# Designing a minibinder for an archaeal GspE N-terminal domain

A methionine sits on a helix at the heart of this site, beside an aspartate and along from an arginine and a lysine. The target is an archaeal type II secretion system protein GspE N-terminal domain-containing protein, and the binder has 80 residues.

Target sequence: MDENQVNDLLKDVKIDKERIKKSIYTILDMYHLKLGDVSVSRKKLDSSEIFVAAVEECNLADAKRIMEEKYPDILPAPITILEFKGKYVLFMGSNRSVIFVLKDKKPDCIIVKIPDTIKEPMIVSEAKSTLKQIIEKQK

Starting binder: SHAAGMMRIALKLILSLIKDEGTKKKLEDLRKKIVDALKKGDPDYKKYLKEHREVVQSALGDEGASLQRAFEFFVESFND

Modelled complex:
Amino acid sequence: MDENQVNDLLKDVKIDKERIKKSIYTILDMYHLKLGDVSVSRKKLDSSEIFVAAVEECNLADAKRIMEEKYPDILPAPITILEFKGKYVLFMGSNRSVIFVLKDKKPDCIIVKIPDTIKEPMIVSEAKSTLKQIIEKQK
Amino acid sequence: SHAAGMMRIALKLILSLIKDEGTKKKLEDLRKKIVDALKKGDPDYKKYLKEHREVVQSALGDEGASLQRAFEFFVESFND
Repeated sequence: MDENQVNDLLKDVKIDKERIKKSIYTILDMYHLKLGDVSVSRKKLDSSEIFVAAVEECNLADAKRIMEEKYPDILPAPITILEFKGKYVLFMGSNRSVIFVLKDKKPDCIIVKIPDTIKEPMIVSEAKSTLKQIIEKQK
Repeated sequence: SHAAGMMRIALKLILSLIKDEGTKKKLEDLRKKIVDALKKGDPDYKKYLKEHREVVQSALGDEGASLQRAFEFFVESFND
């Protein structure tokens, strides 16, 4: 993966493009990887496919308020997903992930697949609930 | 918040490289001050963050730089 390919994946993103790019490089920094060591793709995922670490709480009320203030007629920017051994884990964009679901849309995801050879990230081992389950618990 | 949880995770990675218990306690105390200041909208979080960076640099040098950048990203992303 190189920077030109990342820029191409994000070419239609108008809001928060630089923050999304920073989130990709933050994954690299946390796990001592180079962009060439990972694959980055863009895909819509169902909320039942996205896992959320137990240290995080997606807050339905906060997401609803933000949706009404910032996203009344537009979808949010893509969220960032860490993929490890086929498991998708929310890395950044917890409010935006809930906003997609509240608008009855699949979250638009930038997926950073890290190598299987890395020690299992803590965010992966702690991610036991899906985004769907978390939202349903707060209804 | 998500960012507060991610700060804690990034700090755990930093602490895994540090042996001195006094340094570890200092960094945990600074993280708590940063989160508290961010919740209150207090600009003093910036001076706690600067101190956090300096402690990591002193303890780990370049070995801690990437993890400290990740920690700082989540500080910058607190209200997102």

All structures and binding effects here are computed, not measured. Each mutant is built on the best design so far, the incumbent, and compared with it.

At the start, the binder's helix 4 lies along the target's helix from K22 to M30. Its helix 1 rests against the target's F91, M122 and I123, and its N-terminal loop reaches the target's E56.

## Helix 1 and the face of helix 4

Suppose the binder takes on M6E/S66V. Is binding predicted to drop? Yes, steeply. In helix 1, M6 packs against the target's F91 and I123. Glutamate gives that up, hydrogen-bonding to the target's S94 but placing its charge near E57. In helix 4, valine lacks the hydroxyl of S66, and the hydrogen bonds to the target's D29 backbone and H32 disappear. The binder also shifts. Charge in a greasy spot is a plausible cause, though neither change is isolated.

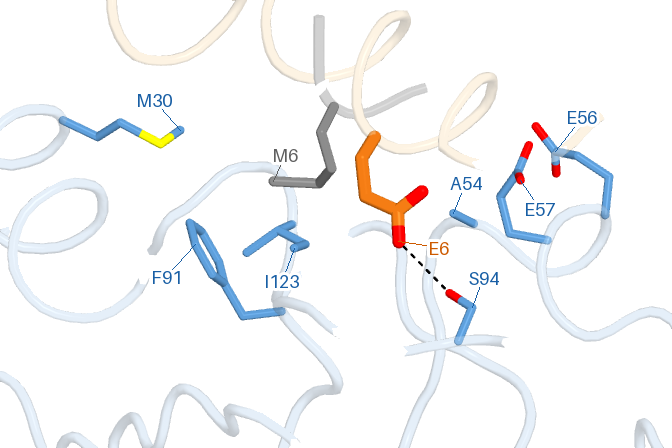
M6E, with the old side chain in gray, the new one in orange and target residues, including E57, F91, S94 and I123, in blue. In every panel, a dashed line is a polar contact in that particular model; some don't hold up in repeat predictions, and the text doesn't count them.

A replacement must be at least as good as the incumbent. Does F73Y clear that bar? No, it is predicted to fall short. In helix 4, either ring lies against the target's K22, S23, T26 and M92, so the contacts do not explain the loss. Tyrosine's hydroxyl may be costly to bury.

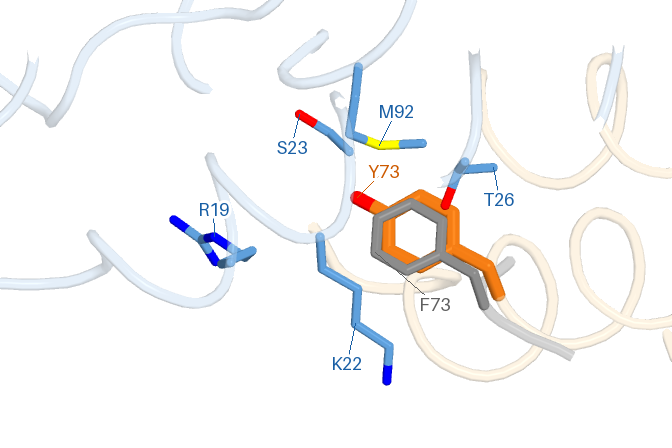
F73Y beside the target's K22, S23, T26 and M92.

How would binding shift with R69Y/D80N? It would likely weaken. The binder's R69, in helix 4, forms a salt bridge with the target's D29, and its C-terminal D80 forms one with R19. Both replacements are neutral: tyrosine finds no lasting partner, asparagine merely rests against R19, and the binder moves.

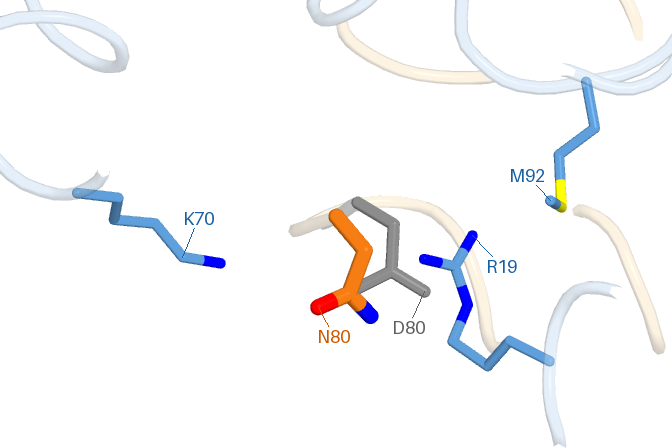
D80N near the target's R19 and M92.

With R69Y alone, is the mutant expected to hold the target as well as before? No, its predicted hold is weaker. Tyrosine again leaves the target's D29 without its salt bridge, suggesting that positive charge matters here. This change suffices for a loss, so the role of D80N remains open.

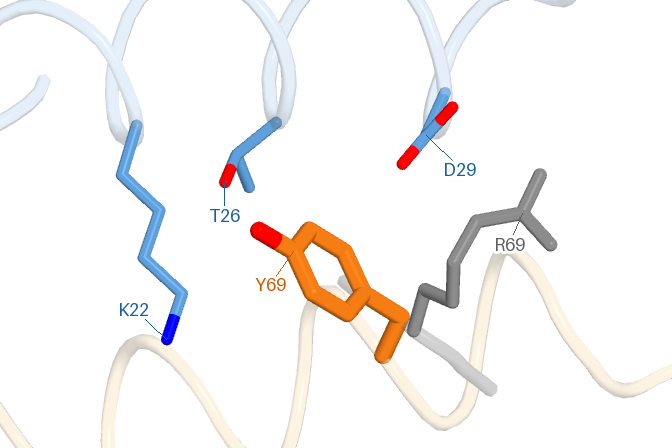
R69Y near the target's K22, T26 and D29.

## The edge of helix 1 and the aromatic contact

Does predicted binding rise after R8N? No, it stays about flat. The binder's R8 only grazes the target's V55, and the shorter asparagine makes no persistent contact, so there seems little to lose in this pose.

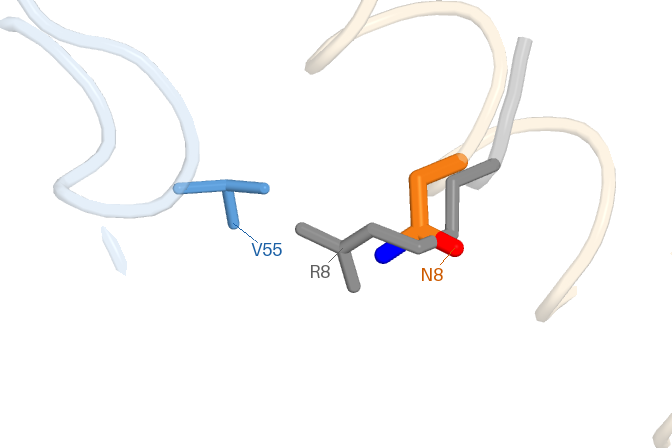
R8N near the target's V55.

If F73H/D80Y is introduced, is binding predicted to drop? Yes, sharply. Of the target residues that the binder's F73 covers, the smaller, more polar histidine keeps only T26. Tyrosine at the C-terminus gives up the salt bridge to the target's R19. Either loss could contribute.

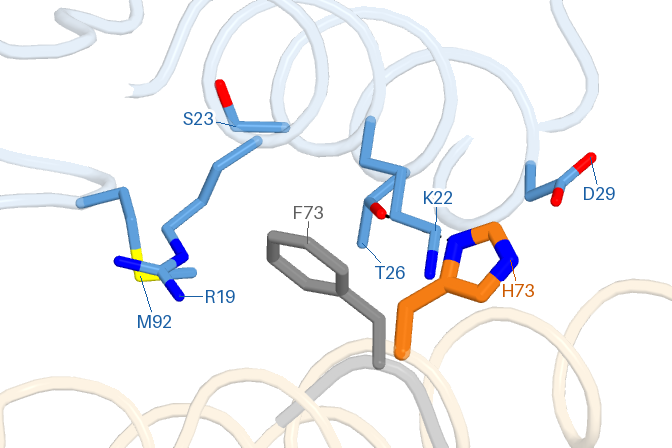
F73H among the target's K22, S23, T26 and M92.

Does G5A/R8E at least match the incumbent? No, it is predicted to fall far short. Both helix 1 positions start out just brushing the target's V55, but the mutant cannot be placed reliably, so its contacts are unknown. A methyl group might crowd position 5, or glutamate might be repelled by the target's nearby E56.

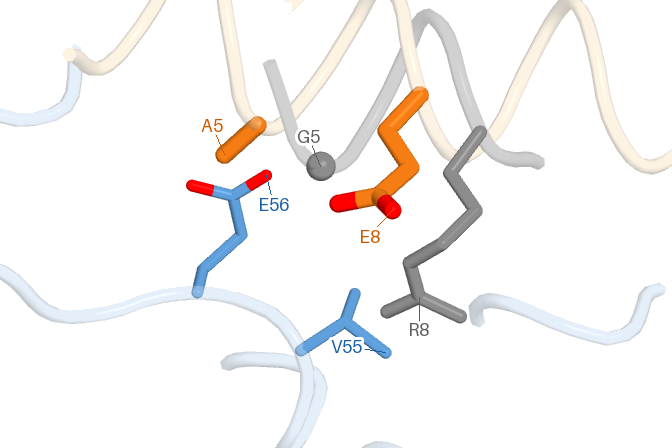
G5A/R8E overlaid on the earlier design's pose, near the target's V55 and E56.

What would F73R do to binding? It would probably weaken it greatly. Arginine forms a salt bridge with the target's D29 and still touches T26, but abandons K22, S23 and M92. The binder shifts, and its D80 loses the bridge to the target's R19. A new charge pair apparently cannot replace a broad, nonpolar ring.

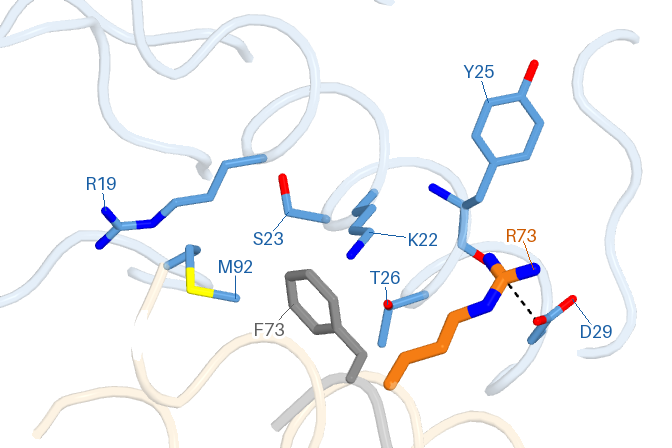
F73R near the target's K22, S23, T26, D29 and M92.

## Along helix 1 and across the methionine

Is the L17K mutant expected to hold on as well as before? Yes, and it is predicted to hold better, so it becomes the incumbent. Neither leucine nor lysine at this helix 1 position stays in contact with the target. Elsewhere, the binder's K12 gains a salt bridge with the target's E126, while its H2 loses a hydrogen bond to the F91 backbone. R8N shows the same exchange without a benefit, so the contacts leave this gain unexplained.

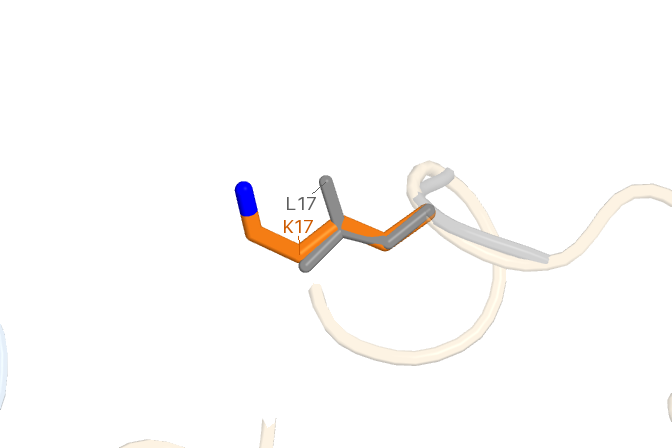
L17K, with the old binder overlaid on the new pose and no target residue close enough to draw.

Does A70K raise predicted binding? No, it lowers it considerably. In helix 4, the binder's small A70 sits against the target's M30. Lysine trades that packing for a hydrogen bond to the M30 backbone, and the binder's S66 stops packing against the target's D29. A long side chain probably does not fit between these helices.

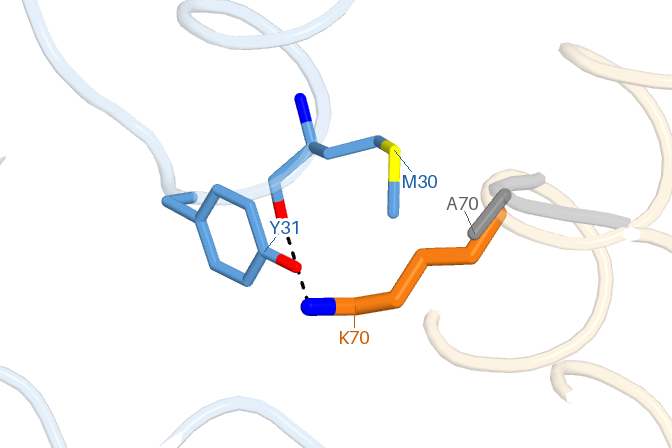
A70K beside the target's M30 and Y31.

Suppose H2N/L13E is introduced. Is binding predicted to drop? No, it is predicted to rise, and both changes join L17K in the incumbent. In the N-terminal loop, H2 now rests on the target's S94, whereas asparagine only skims E57 and N95. In helix 1, glutamate packs against the target's M122 as leucine does, presumably through its carbon stem. The binder's I9 gains contact with the target's E126. Helix 1 may settle better, but neither change can take the credit alone.

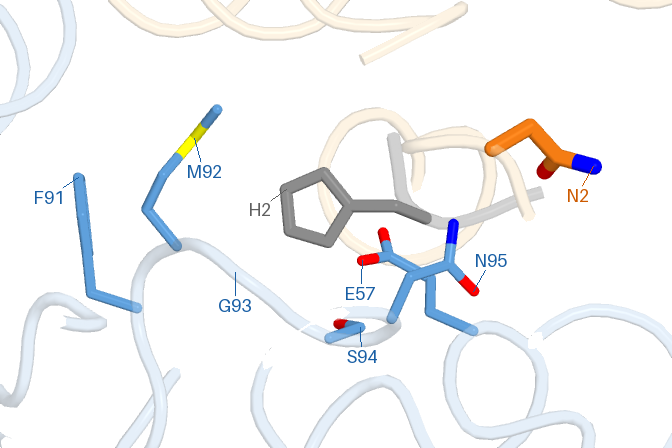
H2N near the target's E57, S94 and N95.

## The N-terminus and the target's acidic patch

Is S1F/K12Y at least as good as the incumbent? No, its predicted binding is weaker. The binder's S1 hardly meets the target, and phenylalanine adds packing against the target's D62. Tyrosine at position 12 keeps the target's M122 but loses both packing and the salt bridge with E126. That lost charge pair is the likelier cause, though it is not tested alone.

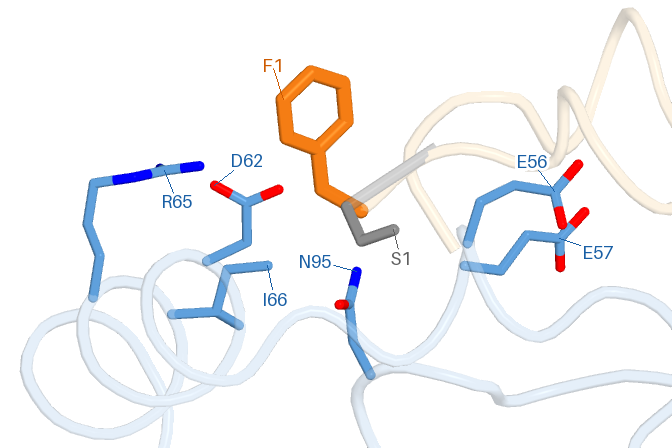
S1F near the target's E57, D62, I66 and N95.

How would binding respond to S1A? It would probably not shift. Alanine touches the target's E57, and its backbone hydrogen-bonds to D62 and N95, where serine makes only glancing contact. Such bonds at a presumably mobile chain end may be worth little.

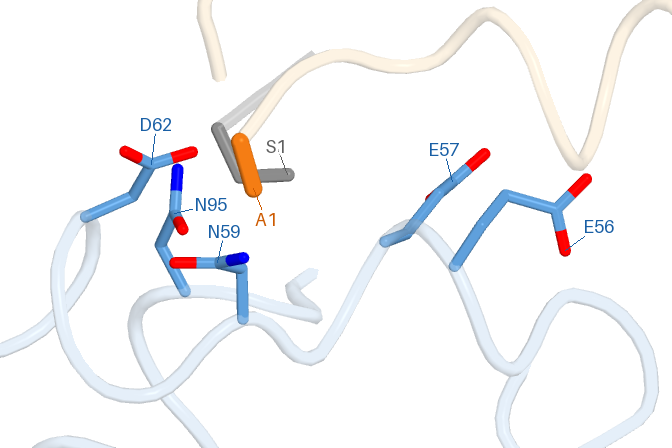
S1A near the target's E57, D62 and N95.

Is the G5E mutant expected to keep its hold? No, it is predicted to hold far less well. The backbone of the binder's G5 now hydrogen-bonds to the target's E57. Glutamate loses that bond, presses against the target's A54 and brings negative charge near E126. The binder's M6 also loses its contacts with the target's A54 and E57. Together with G5A/R8E, this suggests that the start of helix 1 needs glycine's small size to approach closely.

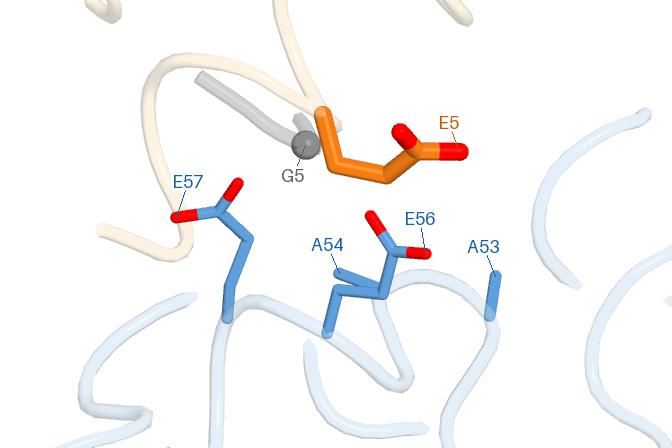
G5E near the target's A53, A54, E56 and E57.

## The rim of the interface

Does predicted binding rise with S66R? No, it stays roughly level, and the binder keeps serine. Arginine gives up the hydrogen bond to the target's D29 backbone but lies against D29 and H32. That bond appears replaceable, and there seems to be room for a long side chain.

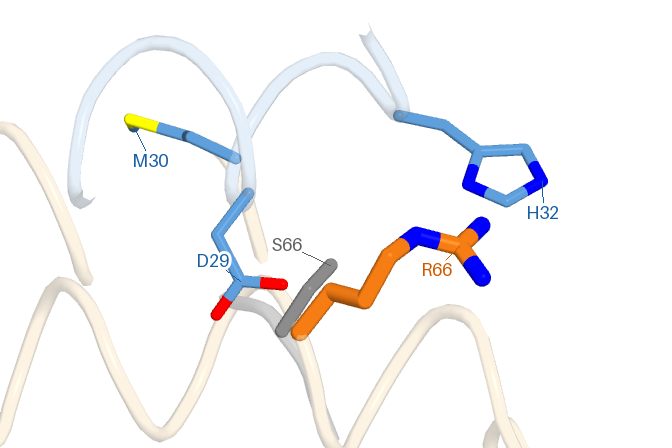
S66R beside the target's D29, M30 and H32.

If the binder takes on K12E/S66T, is binding predicted to drop? Yes, it is. Threonine preserves serine's contacts with the target's D29 and adds a hydrogen bond to H32. Glutamate at position 12 replaces the salt bridge to the target's E126 with a meeting of like charges, and loses the M122 packing. As with S1F/K12Y, suspicion falls on the missing lysine.

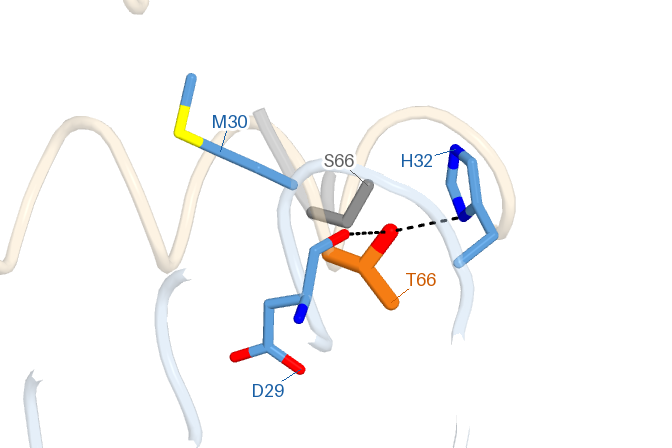
S66T beside the target's D29, M30 and H32.

Does S1E meet the incumbent's standard? Yes, it is predicted to match it roughly, and it is not carried forward. Serine scarcely touches the target and glutamate finds no steady partner, which fits a chain end that contributes little.

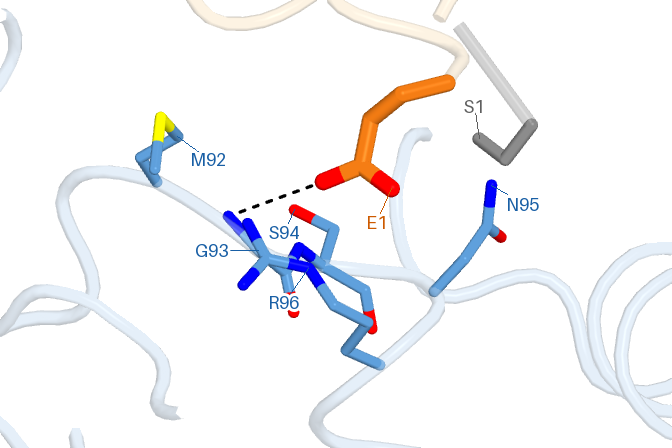
S1E near the target's S94, N95 and R96, with the old binder overlaid on the new pose.

How would binding shift with R8L/A70I? It would likely weaken a great deal. The binder's R8 now forms a salt bridge with the target's E56, which leucine cannot do. Isoleucine at position 70 still packs against the target's M30, but the binder's S66 loses its hydrogen bond to the D29 backbone. Crowding would fit the A70K result, although the lost bridge may share the blame.

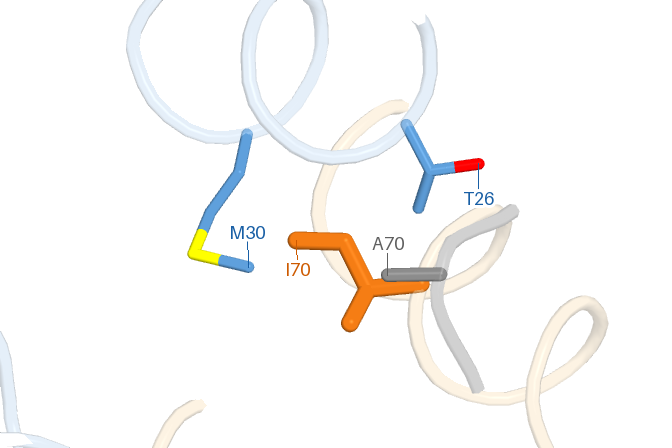
A70I beside the target's T26 and M30.

Is the E76D mutant expected to hold on as well as before? Yes, about as well by prediction, and the incumbent stays. In helix 4, E76 forms a salt bridge with the target's K22, while the shorter aspartate only brushes R19 and K22. This bridge seems to add little, perhaps because water competes for it.

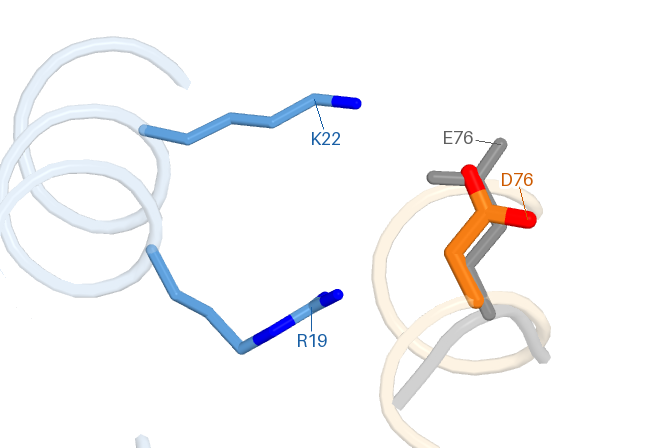
E76D near the target's R19 and K22.

## What this target wants

The best design carries H2N/L13E/L17K. It is predicted to bind far better than the start, with a confidently modelled interface.

Final binder: SNAAGMMRIALKEILSKIKDEGTKKKLEDLRKKIVDALKKGDPDYKKYLKEHREVVQSALGDEGASLQRAFEFFVESFND

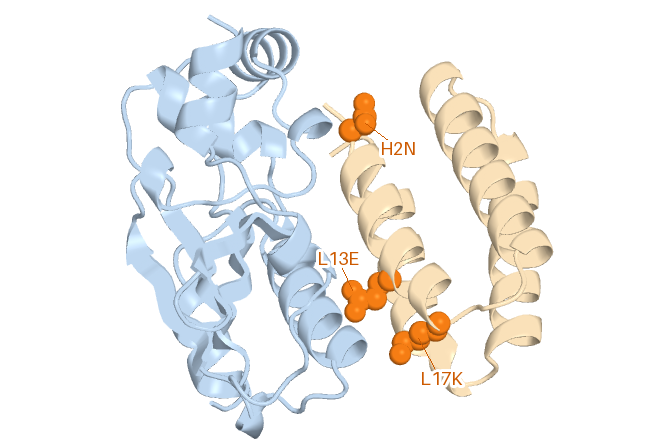
The final complex, with the target in pale blue, the binder in pale orange and side chains that differ from the start as orange spheres.

On the binder's helix 4, the predictions favor phenylalanine at 73 against the target's K22, S23, T26 and M92, a small alanine at 70 against M30, and arginine at 69 opposite D29. The binder's F74 packs on the target's F91 and its D80 pairs with R19, though neither is tested alone.

On helix 1, they favor glycine at 5, letting the backbone reach the target's E57. Less directly, they support nonpolar M6 and I9 against the target's I123, and positive K12 opposite E126. The binder's R8 pairs with the target's E56 in the final pose, but is dispensable in the starting one. Lysine at 17 is favored without touching the target, and N2 and E13 are favored as a pair. Binder positions 1, 66 and 76 tolerate the single changes tried.

The predictions argue against polar or charged replacements for the binder's F73, bulk at 70, loss of the charge at 69, and acidic side chains at 5, 6, 8 or 12 near the target's glutamates, although only position 5 of that last group receives an acid on its own.